Engineer: The target is a DUF7352 domain-containing protein from Pseudomonadota: MRIWKFPLVVTDRQSVLMPAGANLLDVQMQGDECCLWALCDEKAPLSTRHLAMYGTGNPMPDNPGKYVATFQMRGGSLVFHAFESPDLTYTGH

The starting antibody Fv is: VH: EVQLVESGGGLVQPGGSLRLSCAASEFTSGNDLMSWVRQAPGKGLEWVSVIWNADYTRYADSVKGRFTISRDSSKNTLYLQMNSLRAEDTAVYYCARFDVETQIYYWGQGTLVTVSS VL: DIQMTQPPSPLFASVGDRVTITCRASQSITNNLAWYQQKPGKAPKLLIYKASRLHSGVPSRFSGSGSETEFTLTISSLQPDDFATYYCQQYYTVEGTFGQGTKVEIK

Here is the predicted structure of the unmutated complex.
């Protein structure tokens, strides 16, 4: 088991190929880079994990998935909330 | 920076066998995807096979049962055993590494396989 | 396997032109899309990953857009070095499949 860091973009929906069953720990800005940290079993097969990001005050879907983190950009003037989405057809409902 | 160098290409008869090698300057932790991607003369890039975590593998339908991907982490080497070769297997074969932490593929320079009578 | 489709026709263009290359996935790949440039006898060179992120050392005239199933590579002002073939690749799954390629040729 090791904690790995994965690059993200700040966007509505994205996916990351990572060891299956990884425990998503946090999403934060590291300088100008948005990063995901996860506790990974390096022996597990890779699988695709899905993330969604919402700005504070934006409408939320009925099933947003599992909360991962809240992170800030631009000195706190932009605030986003990352969730692990359960569905690729997820459109923010 | 990991560098990838393919070798073992050459001329082989239909029905013959060949083993390709890809030497890496280092393997990280074995979590990376190691892939073979081929390009027939004048054609596009075609994914062939992938291995990760030593034993997890996938193959393109066109090569299933004929090709075997493997690696030897003690030698930092990826292999592609190609059996029952056909004319349509003629291509430049690239070794490619997907770094799980950077989410980027890195490529070797390729080795040419020619299957011809 | 996820199928990636690029229109197969050569694009004819002149230096200074804005060039747009499209790529379609057979299913949603979110933003797990890479663009490569390839010249004859060379390995593919990464330009764009995560659909829109410019790889280190790639000129800023290259940009990527799109998500889910429809993606675009744009060259804002074509340079002589940009006549090449361009491939999209999905890395949403381990099978990392490619489009057929789009060749940019001198007009």
């Amino acid at each position: 088991m090791r904690i790995w860091k994965f690059p993200l973009v700040v966007t509505d929906r994205q996916s990351v190929l990572m060891p299956a069953g990884a425990n998503l720990l946090d999403v934060q800005m590291q300088g100008d880079e948005c990063c995901l940290w996860a506790l990974c079993d390096e022996k597990a097969p890779l699988s695709t994990r899905h993330l969604a990001m919402y700005g504070t005050g934006n409408p939320m879907p009925d099933n947003p998935g599992k909360y991962v983190a809240t992170f800030q950009m631009r000195g706190g003037s932009l605030v986003f909330h990352a969730f692990e989405s359960p569905d690729l057809t997820y459109t923010g409902h | 920076e990991v560098q990838l160098v393919e070798s073992g290409g050459g001329l082989v008869q239909p029905g013959g066998s060949l083993r390709l090698s890809c030497a890496a300057s280092e393997f990280t932790s074995g979590n990376d995807l190691m892939s073979w991607v081929r390009q027939a003369p004048g054609k596009g890039l075609e994914w062939v096979s992938v291995i990760w975590n030593a034993d997890y593998t996938r193959y393109a339908d066109s090569v299933k049962g004929r090709f075997t991907i493997s690696r030897d982490s003690s030698k930092n080497t990826l292999y592609l055993q190609m059996n029952s070769l056909r004319a349509e297997d003629t291509a430049v074969y690239y070794c490619a590494r997907f770094d799980v932490e950077t989410q980027i593929y890195y490529w070797g320079q390729g080795t040419l396989v020619t299957v011809s009578s | 396997d996820i199928q990636m489709t690029q229109p197969p026709s050569p694009l004819f263009a002149s230096v200074g032109d804005r060039v747009t290359i499209t790529c379609r996935a057979s299913q949603s790949i979110t933003n797990n899309l890479a663009w490569y440039q390839q010249k004859p006898g060379k390995a593919p060179k990464l330009l764009i990953y995560k659909a829109s992120r410019l790889h280190s050392g790639v000129p800023s005239r290259f940009s990527g857009s799109g998500s889910e199933t429809e993606f675009t590579l744009t060259i804002s002002s074509l340079q002589p070095d940009d006549f090449a073939t361009y491939y999209c690749q999905q890395y949403y799954t381990v099978e990392g499949t490619f489009g057929q390629g789009t060749k940019v040729e001198i007009k």

Analyst: All structures and binding effects here are computed, with none tested experimentally.

Engineer: Take H: and L: as the binder's heavy and light chains, each numbered sequentially, and unprefixed residues as the target's. Does binding go down after H:N53W?

Analyst: Yes, predicted binding goes down sharply. In CDR-H2, H:Asn53 hydrogen-bonds to the Lys43 backbone. Tryptophan instead lies against Lys43, Ala44 and Pro45, and its bulk may suit this loop poorly. The starting design remains the template, our best so far.

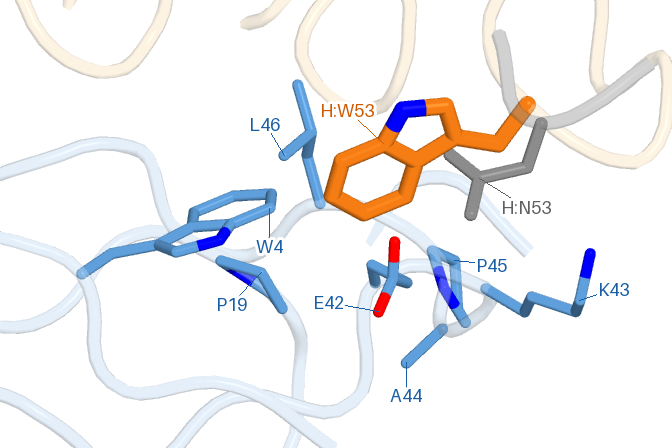
H:N53W near target Lys43, Ala44 and Pro45, with the old side chain gray, the new one orange and target residues blue. Each close-up shows one of several predicted models, with close polar atoms joined by dashes; some don't hold up in repeat predictions, and the text doesn't count them.

Engineer: What is the expected outcome of H:N53K relative to the template?

Analyst: Likely improved binding. Lysine also gives up the Lys43 bond and only grazes Glu42, though their opposite charges may help. H:Trp52 gains a hydrogen bond to the Ala44 backbone, H:Asn31 meets Trp4 and L:Val94 meets Leu46, while H:Val100 leaves Phe6. This becomes the template.

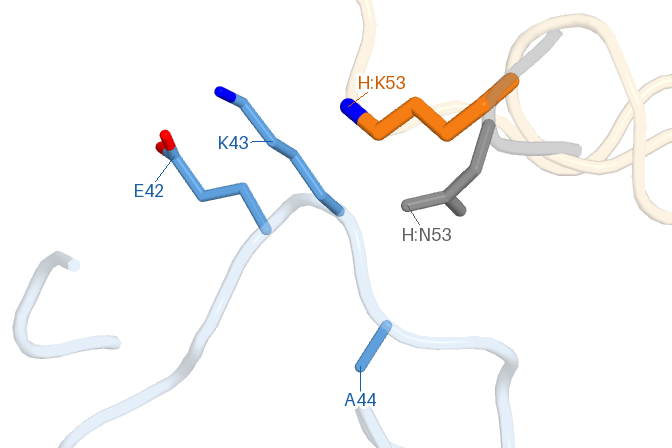
H:N53K beside target Glu42, Lys43 and Ala44.

Engineer: If we make H:K53L and H:V100L, do we lose affinity?

Analyst: Yes, predicted affinity falls. H:Leu53 skims the loop from Glu42 to Pro45, and H:Leu100 in CDR-H3 adds contact with Leu17. However, H:Trp52 loses its Ala44 bond and Pro45 packing, which may outweigh that gain. Neither edit is kept.

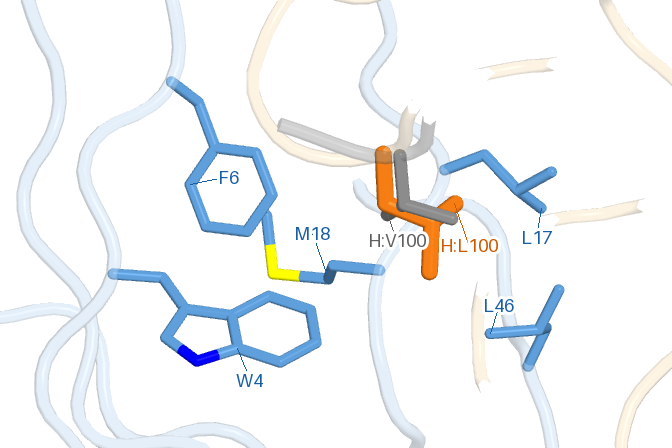
H:V100L among target Trp4, Leu17 and Leu46.

Engineer: How would binding shift with H:R58Y and H:F98M?

Analyst: It would probably strengthen, by the predictions. Position H:58 in CDR-H2 has no stable target contact either way. In CDR-H3, H:Phe98 rests against Leu17, which methionine only brushes. L:Arg53 gains packing with Val9 and H:Gln103 loses it with Pro7, so the contacts offer no clear explanation. Both edits enter the template.

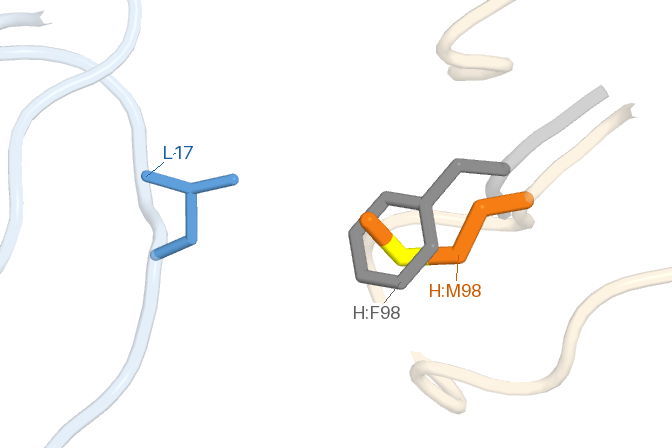
H:F98M beside target Leu17.

Engineer: Is binding preserved, improved or reduced following H:Q103K?

Analyst: Greatly reduced, in the model. H:Gln103 in CDR-H3 lightly touches Val16 and Leu17. With lysine, the binder docks differently and this residue just reaches Thr48. A charge may be unwelcome beside those hydrophobic strand residues. The template keeps glutamine.

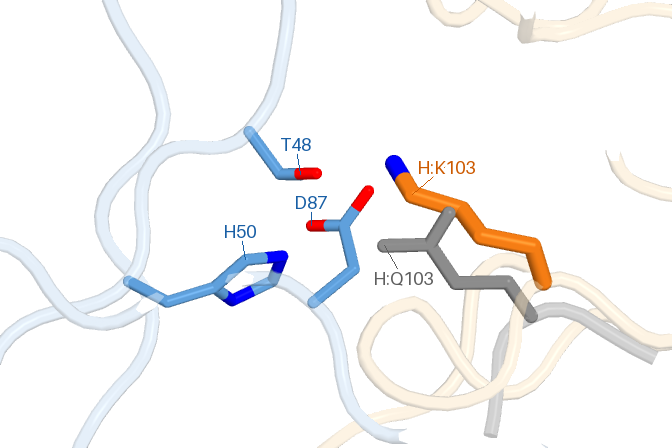
H:Q103K near target Thr48, His50 and Asp87, with the old binder overlaid on the new pose.

Engineer: Is binding worse or better with L:N31D, L:R53Y, L:V94P and L:E95D?

Analyst: Predicted to be much worse. L:Asp31 and L:Tyr53 retain contact with Gln14 and Val9 respectively, and L:95 has no steady partner either way. Proline in CDR-L3 keeps Leu17 but loses Leu46, while L:Lys50 switches its hydrogen bond from the Pro7 backbone to that of Ser15. Reduced hydrophobic cover may contribute, but no edit is isolated. All are dropped.

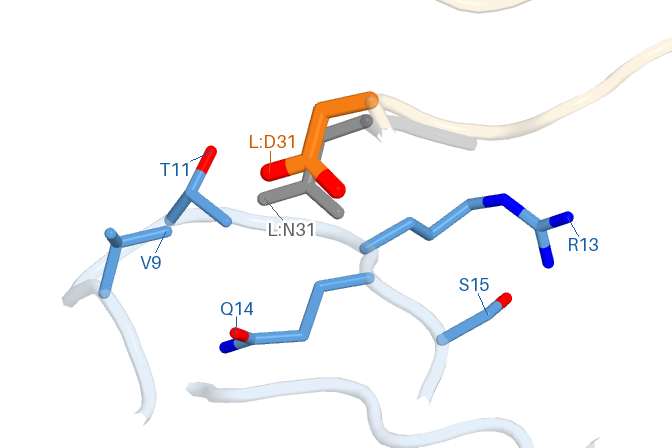
L:N31D near target Arg13, Gln14 and Ser15.

Engineer: Does binding go down after L:N31H and L:Y91M?

Analyst: Yes, it is expected to go down. In CDR-L1, histidine trades asparagine's Gln14 packing for Thr11 contact and a hydrogen bond to the Arg13 backbone, while L:Thr30 loses its Arg13 packing. Position L:91 grazes Leu17 either way. The fit along the target strand may suffer, and the template stands.

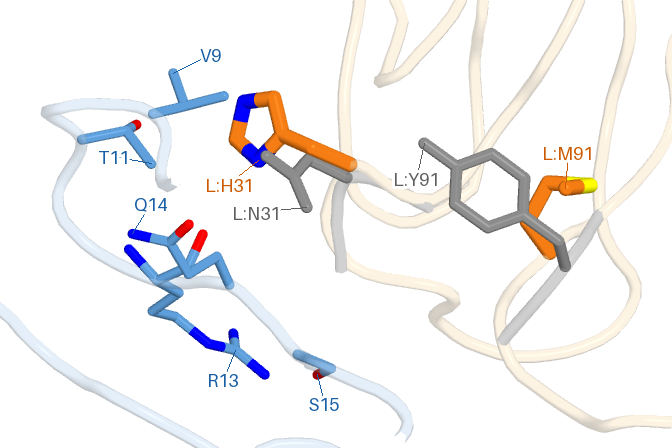
L:N31H and L:Y91M, with target Thr11, Arg13 and Gln14.

Engineer: Give the expected outcome of H:Y56W, H:E101V, L:T30S and L:N31H.

Analyst: Binding is likely much impaired relative to the template. Both heavy-chain positions keep their contacts. L:Ser30 holds the Ser15 backbone but loses threonine's bond to that side chain and its packing with Arg13 and Gln14. L:His31 also leaves Gln14, and CDR-L2 loses contacts at Pro7 and Val9. That suggests a light-chain problem, and nothing carries forward.

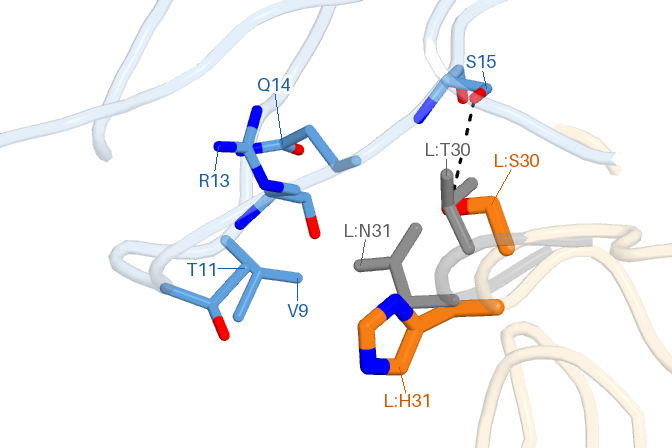
L:T30S and L:N31H beside target Arg13, Gln14 and Ser15.

Engineer: If we make L:N32T, L:Y91M, L:T93E and L:G96Q, do we lose affinity?

Analyst: No, we gain predicted affinity. L:Thr32 stays against Ser15 without asparagine's hydrogen bond to its backbone. In CDR-L3, L:Met91 loses a faint Leu17 contact, while L:Glu93 and L:Gln96 each pick one up. These small changes do not explain the gain or single out an edit. All four join the template.

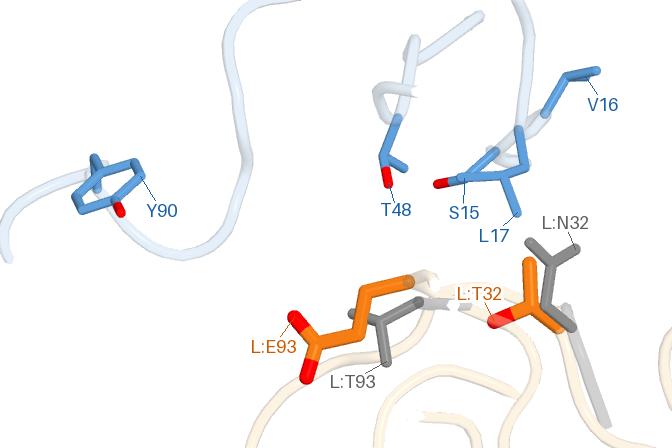
L:N32T and L:T93E near target Ser15, Leu17 and Thr48.

Engineer: How would binding shift with L:N31S, L:H55D, L:E93S and L:Q96N?

Analyst: It is predicted to weaken greatly. L:Ser31 gives up Gln14 packing for a glancing contact with Arg13. The shorter L:Ser93 and L:Asn96 no longer reach Leu17, and L:55 in CDR-L2 has no lasting contact in either form. Lost reach may matter, though the step cannot show where. The template is unchanged.

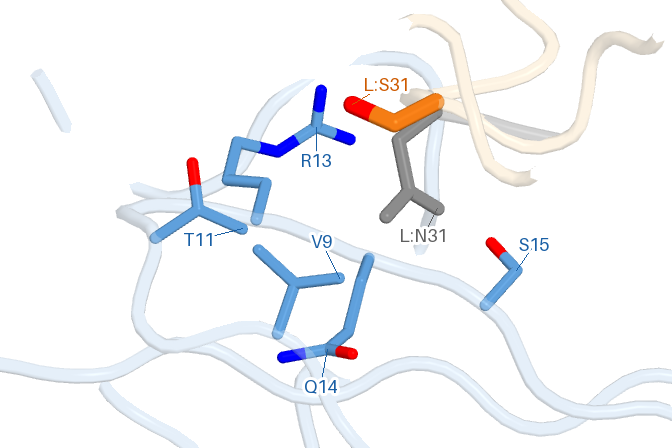
L:N31S near target Arg13 and Gln14.

Engineer: Is binding preserved, improved or reduced following L:T30Q?

Analyst: Reduced, as computed. Glutamine keeps threonine's Gln14 packing and Ser15 hydrogen bonds and adds a bond to His50, but loses Arg13 packing. The compact, branched threonine may fit better and cost less to hold still, so extra hydrogen bonding need not pay. Threonine stays.

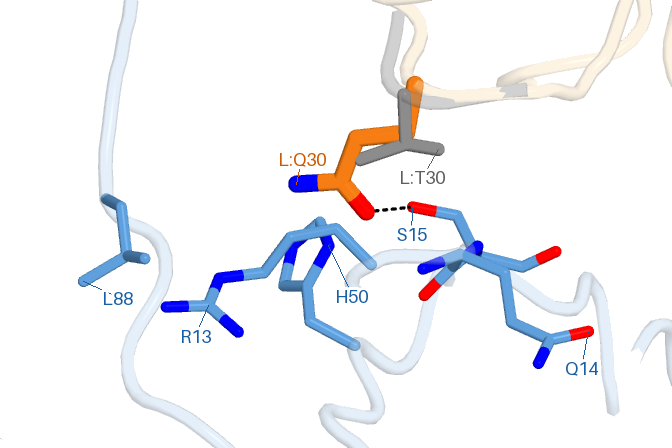
L:T30Q among target Arg13, Gln14, Ser15 and His50.

Engineer: Is binding worse or better with H:K53I, L:S28W, L:T30D and L:T32Q?

Analyst: Far worse, in the prediction. The binder sits differently, with H:Ile53 against Trp4 and Phe6 instead of near Glu42. None of the edited CDR-L1 residues holds the target, so the grip of L:Thr30 and L:Thr32 around Ser15 is gone. That could be a cause or a consequence of the move. We keep the template.

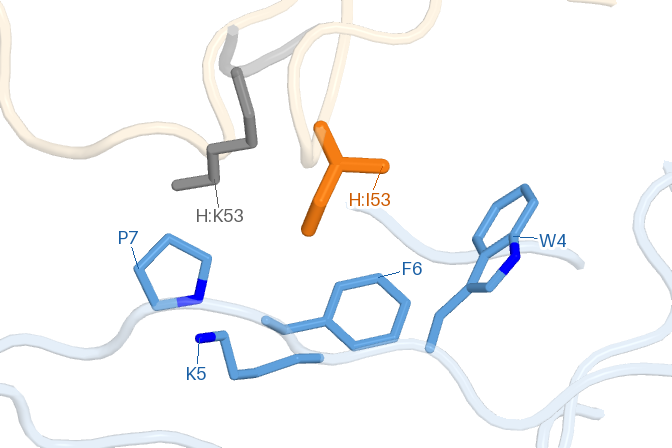
H:K53I near target Trp4 and Phe6, with the old binder overlaid on the new pose.

Engineer: Does binding go down after H:K53F and H:Y56I?

Analyst: Yes, modelled binding drops steeply. H:Phe53 presses against Glu42 but offers no complementary charge. H:Ile56 still covers Ala44 and Pro45, yet its side chain cannot replace tyrosine's hydrogen bond to the Lys43 backbone. H:Trp52 and H:Val100 also lose packing, which a new bond from H:Tyr58 to the Leu46 backbone apparently cannot offset. Both edits are discarded.

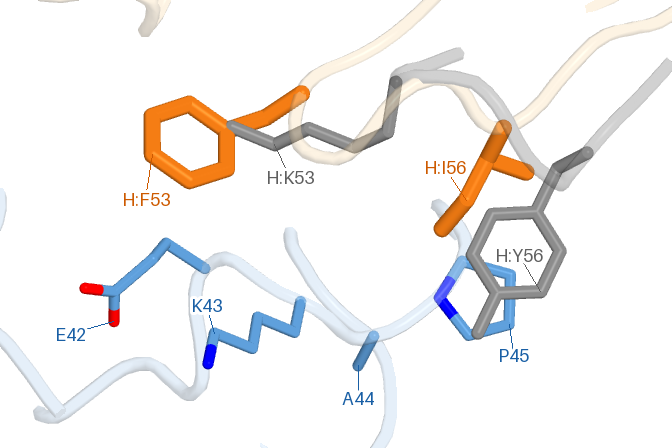
H:Y56I and H:K53F along target Glu42 to Pro45.

Engineer: What is the expected outcome of H:V100I, L:T30S, L:T32N and L:Y92G?

Analyst: Likely severely impaired binding. L:Tyr92 in CDR-L3 nestles against Ser15, Thr48 and His50 and hydrogen-bonds to His50 and Asp87. Glycine retains only the backbone bond to Thr48. L:Ser30 loses Arg13, although H:Ile100 adds Leu17 and L:Asn32 bonds to Ser15. Removing the ring is a plausible main cost, but is not tested alone. The template holds.

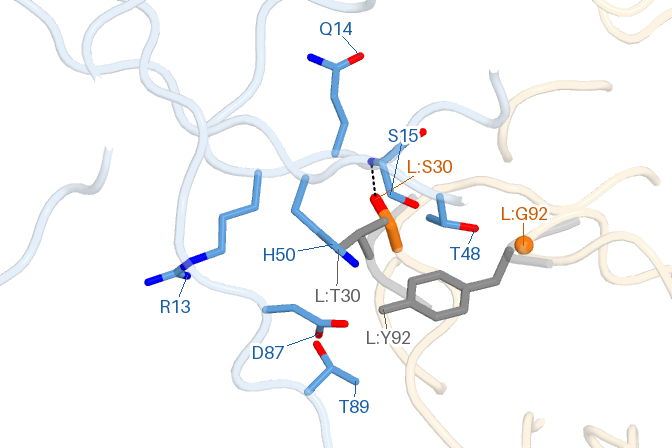
L:T30S and L:Y92G, with target Ser15, Thr48, His50 and Asp87.

Engineer: If we make L:S28A, do we lose affinity?

Analyst: No, predicted affinity is about the same. This CDR-L1 serine has no steady target contact, and alanine just brushes Leu88, so the hydroxyl seems dispensable. A salt bridge appears between L:Arg53 and Glu33 without evident benefit. The template retains serine.

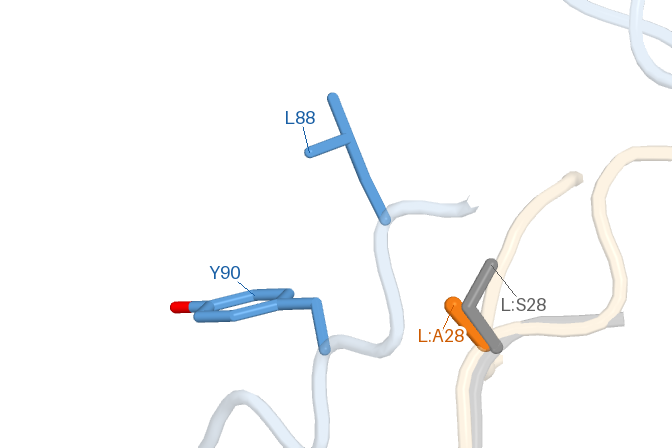
L:S28A near target Leu88 and Tyr90.

Engineer: How would binding shift with H:K53V, L:T30L, L:V94I and L:Q96D?

Analyst: It is expected to weaken markedly. The binder adopts another pose, bringing H:Val53 onto Phe6 and Pro7. L:Leu30 and L:Asp96 have no stable partners, and L:Ile94 keeps Leu46 but loses Leu17. Leucine lacks threonine's hydroxyl for bonding to Ser15, which may contribute. None is adopted.

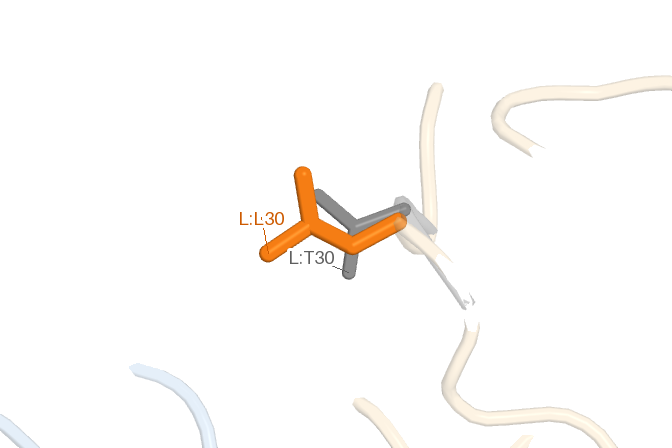
L:T30L with the old binder overlaid on the new pose and no target residue close enough to draw.

Engineer: Is binding preserved, improved or reduced following H:L33T, H:K53H, H:Y56F and L:V94W?

Analyst: Heavily reduced, by prediction. No reliable pose emerges, so the new contacts are unknown. In the template, H:Leu33 in CDR-H1 and L:Val94 face Leu17 and Leu46, while H:Lys53 and H:Tyr56 face the loop from Glu42 to Pro45. Altering both patches together may be too disruptive. The template remains.

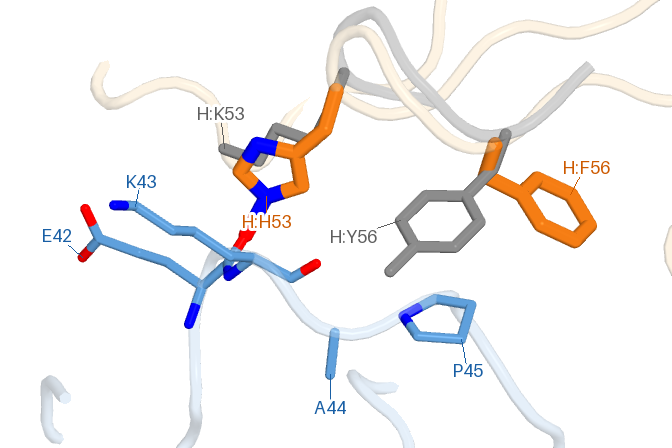
H:Y56F and H:K53H, with target Glu42 to Pro45.

Engineer: Is binding worse or better with H:W52I, H:Y56Q, L:K50F and L:R53F?

Analyst: Much worse, as modelled. H:Ile52 keeps only Leu46 and H:Gln56 only Pro45, losing the aromatics' broad packing and their bonds to the Ala44 and Lys43 backbones. Both CDR-L2 phenylalanines still meet Val9, but the L:Lys50 bond to the Pro7 backbone disappears. These losses probably add up, and the edits are rejected.

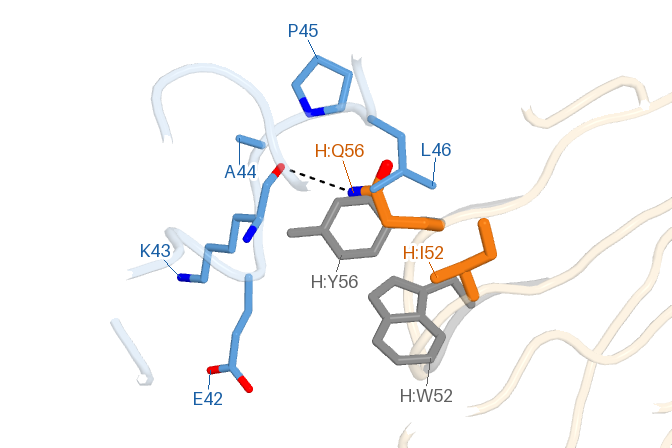
H:Y56Q and H:W52I along target Glu42 to Leu46, with the old binder overlaid on the new pose.

Engineer: Which design is best overall?

Analyst: The template carrying H:N53K, H:R58Y, H:F98M, L:N32T, L:Y91M, L:T93E and L:G96Q. Its interface is confidently modelled, and it is predicted to bind far better than the start: VH: EVQLVESGGGLVQPGGSLRLSCAASEFTSGNDLMSWVRQAPGKGLEWVSVIWKADYTYYADSVKGRFTISRDSSKNTLYLQMNSLRAEDTAVYYCARMDVETQIYYWGQGTLVTVSS VL: DIQMTQPPSPLFASVGDRVTITCRASQSITNTLAWYQQKPGKAPKLLIYKASRLHSGVPSRFSGSGSETEFTLTISSLQPDDFATYYCQQMYEVEQTFGQGTKVEIK

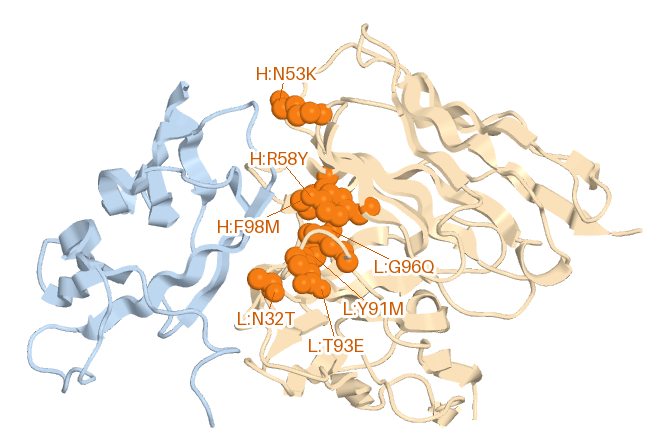
The final complex, with the target pale blue, the binder pale orange and side chains that differ from the start as orange spheres.

Engineer: What does this target want from a binder?

Analyst: Along Lys43 to Leu46, the predictions favor aromatics that both pack and donate hydrogen bonds to the backbone, as H:Trp52 and H:Tyr56 do. Beside Glu42 they favor lysine at H:53. Modest hydrophobic side chains, H:Val100 and L:Val94, cover Trp4, Leu17 and Leu46.

The strand from Arg13 to Ser15 appears to suit compact polar residues: L:Thr30, L:Asn31 and L:Thr32. L:Tyr92 spans Ser15, Thr48, His50 and Asp87, while L:Lys50 bonds to the Pro7 backbone.

Single edits argue against tryptophan at H:53, lysine at H:103 and glutamine at L:30. Combined edits argue, less directly, against other hydrophobic residues at H:53, replacing L:Asn31 and removing the aromatics at H:52, H:56 or L:92. Added contacts alone do not ensure better predicted binding.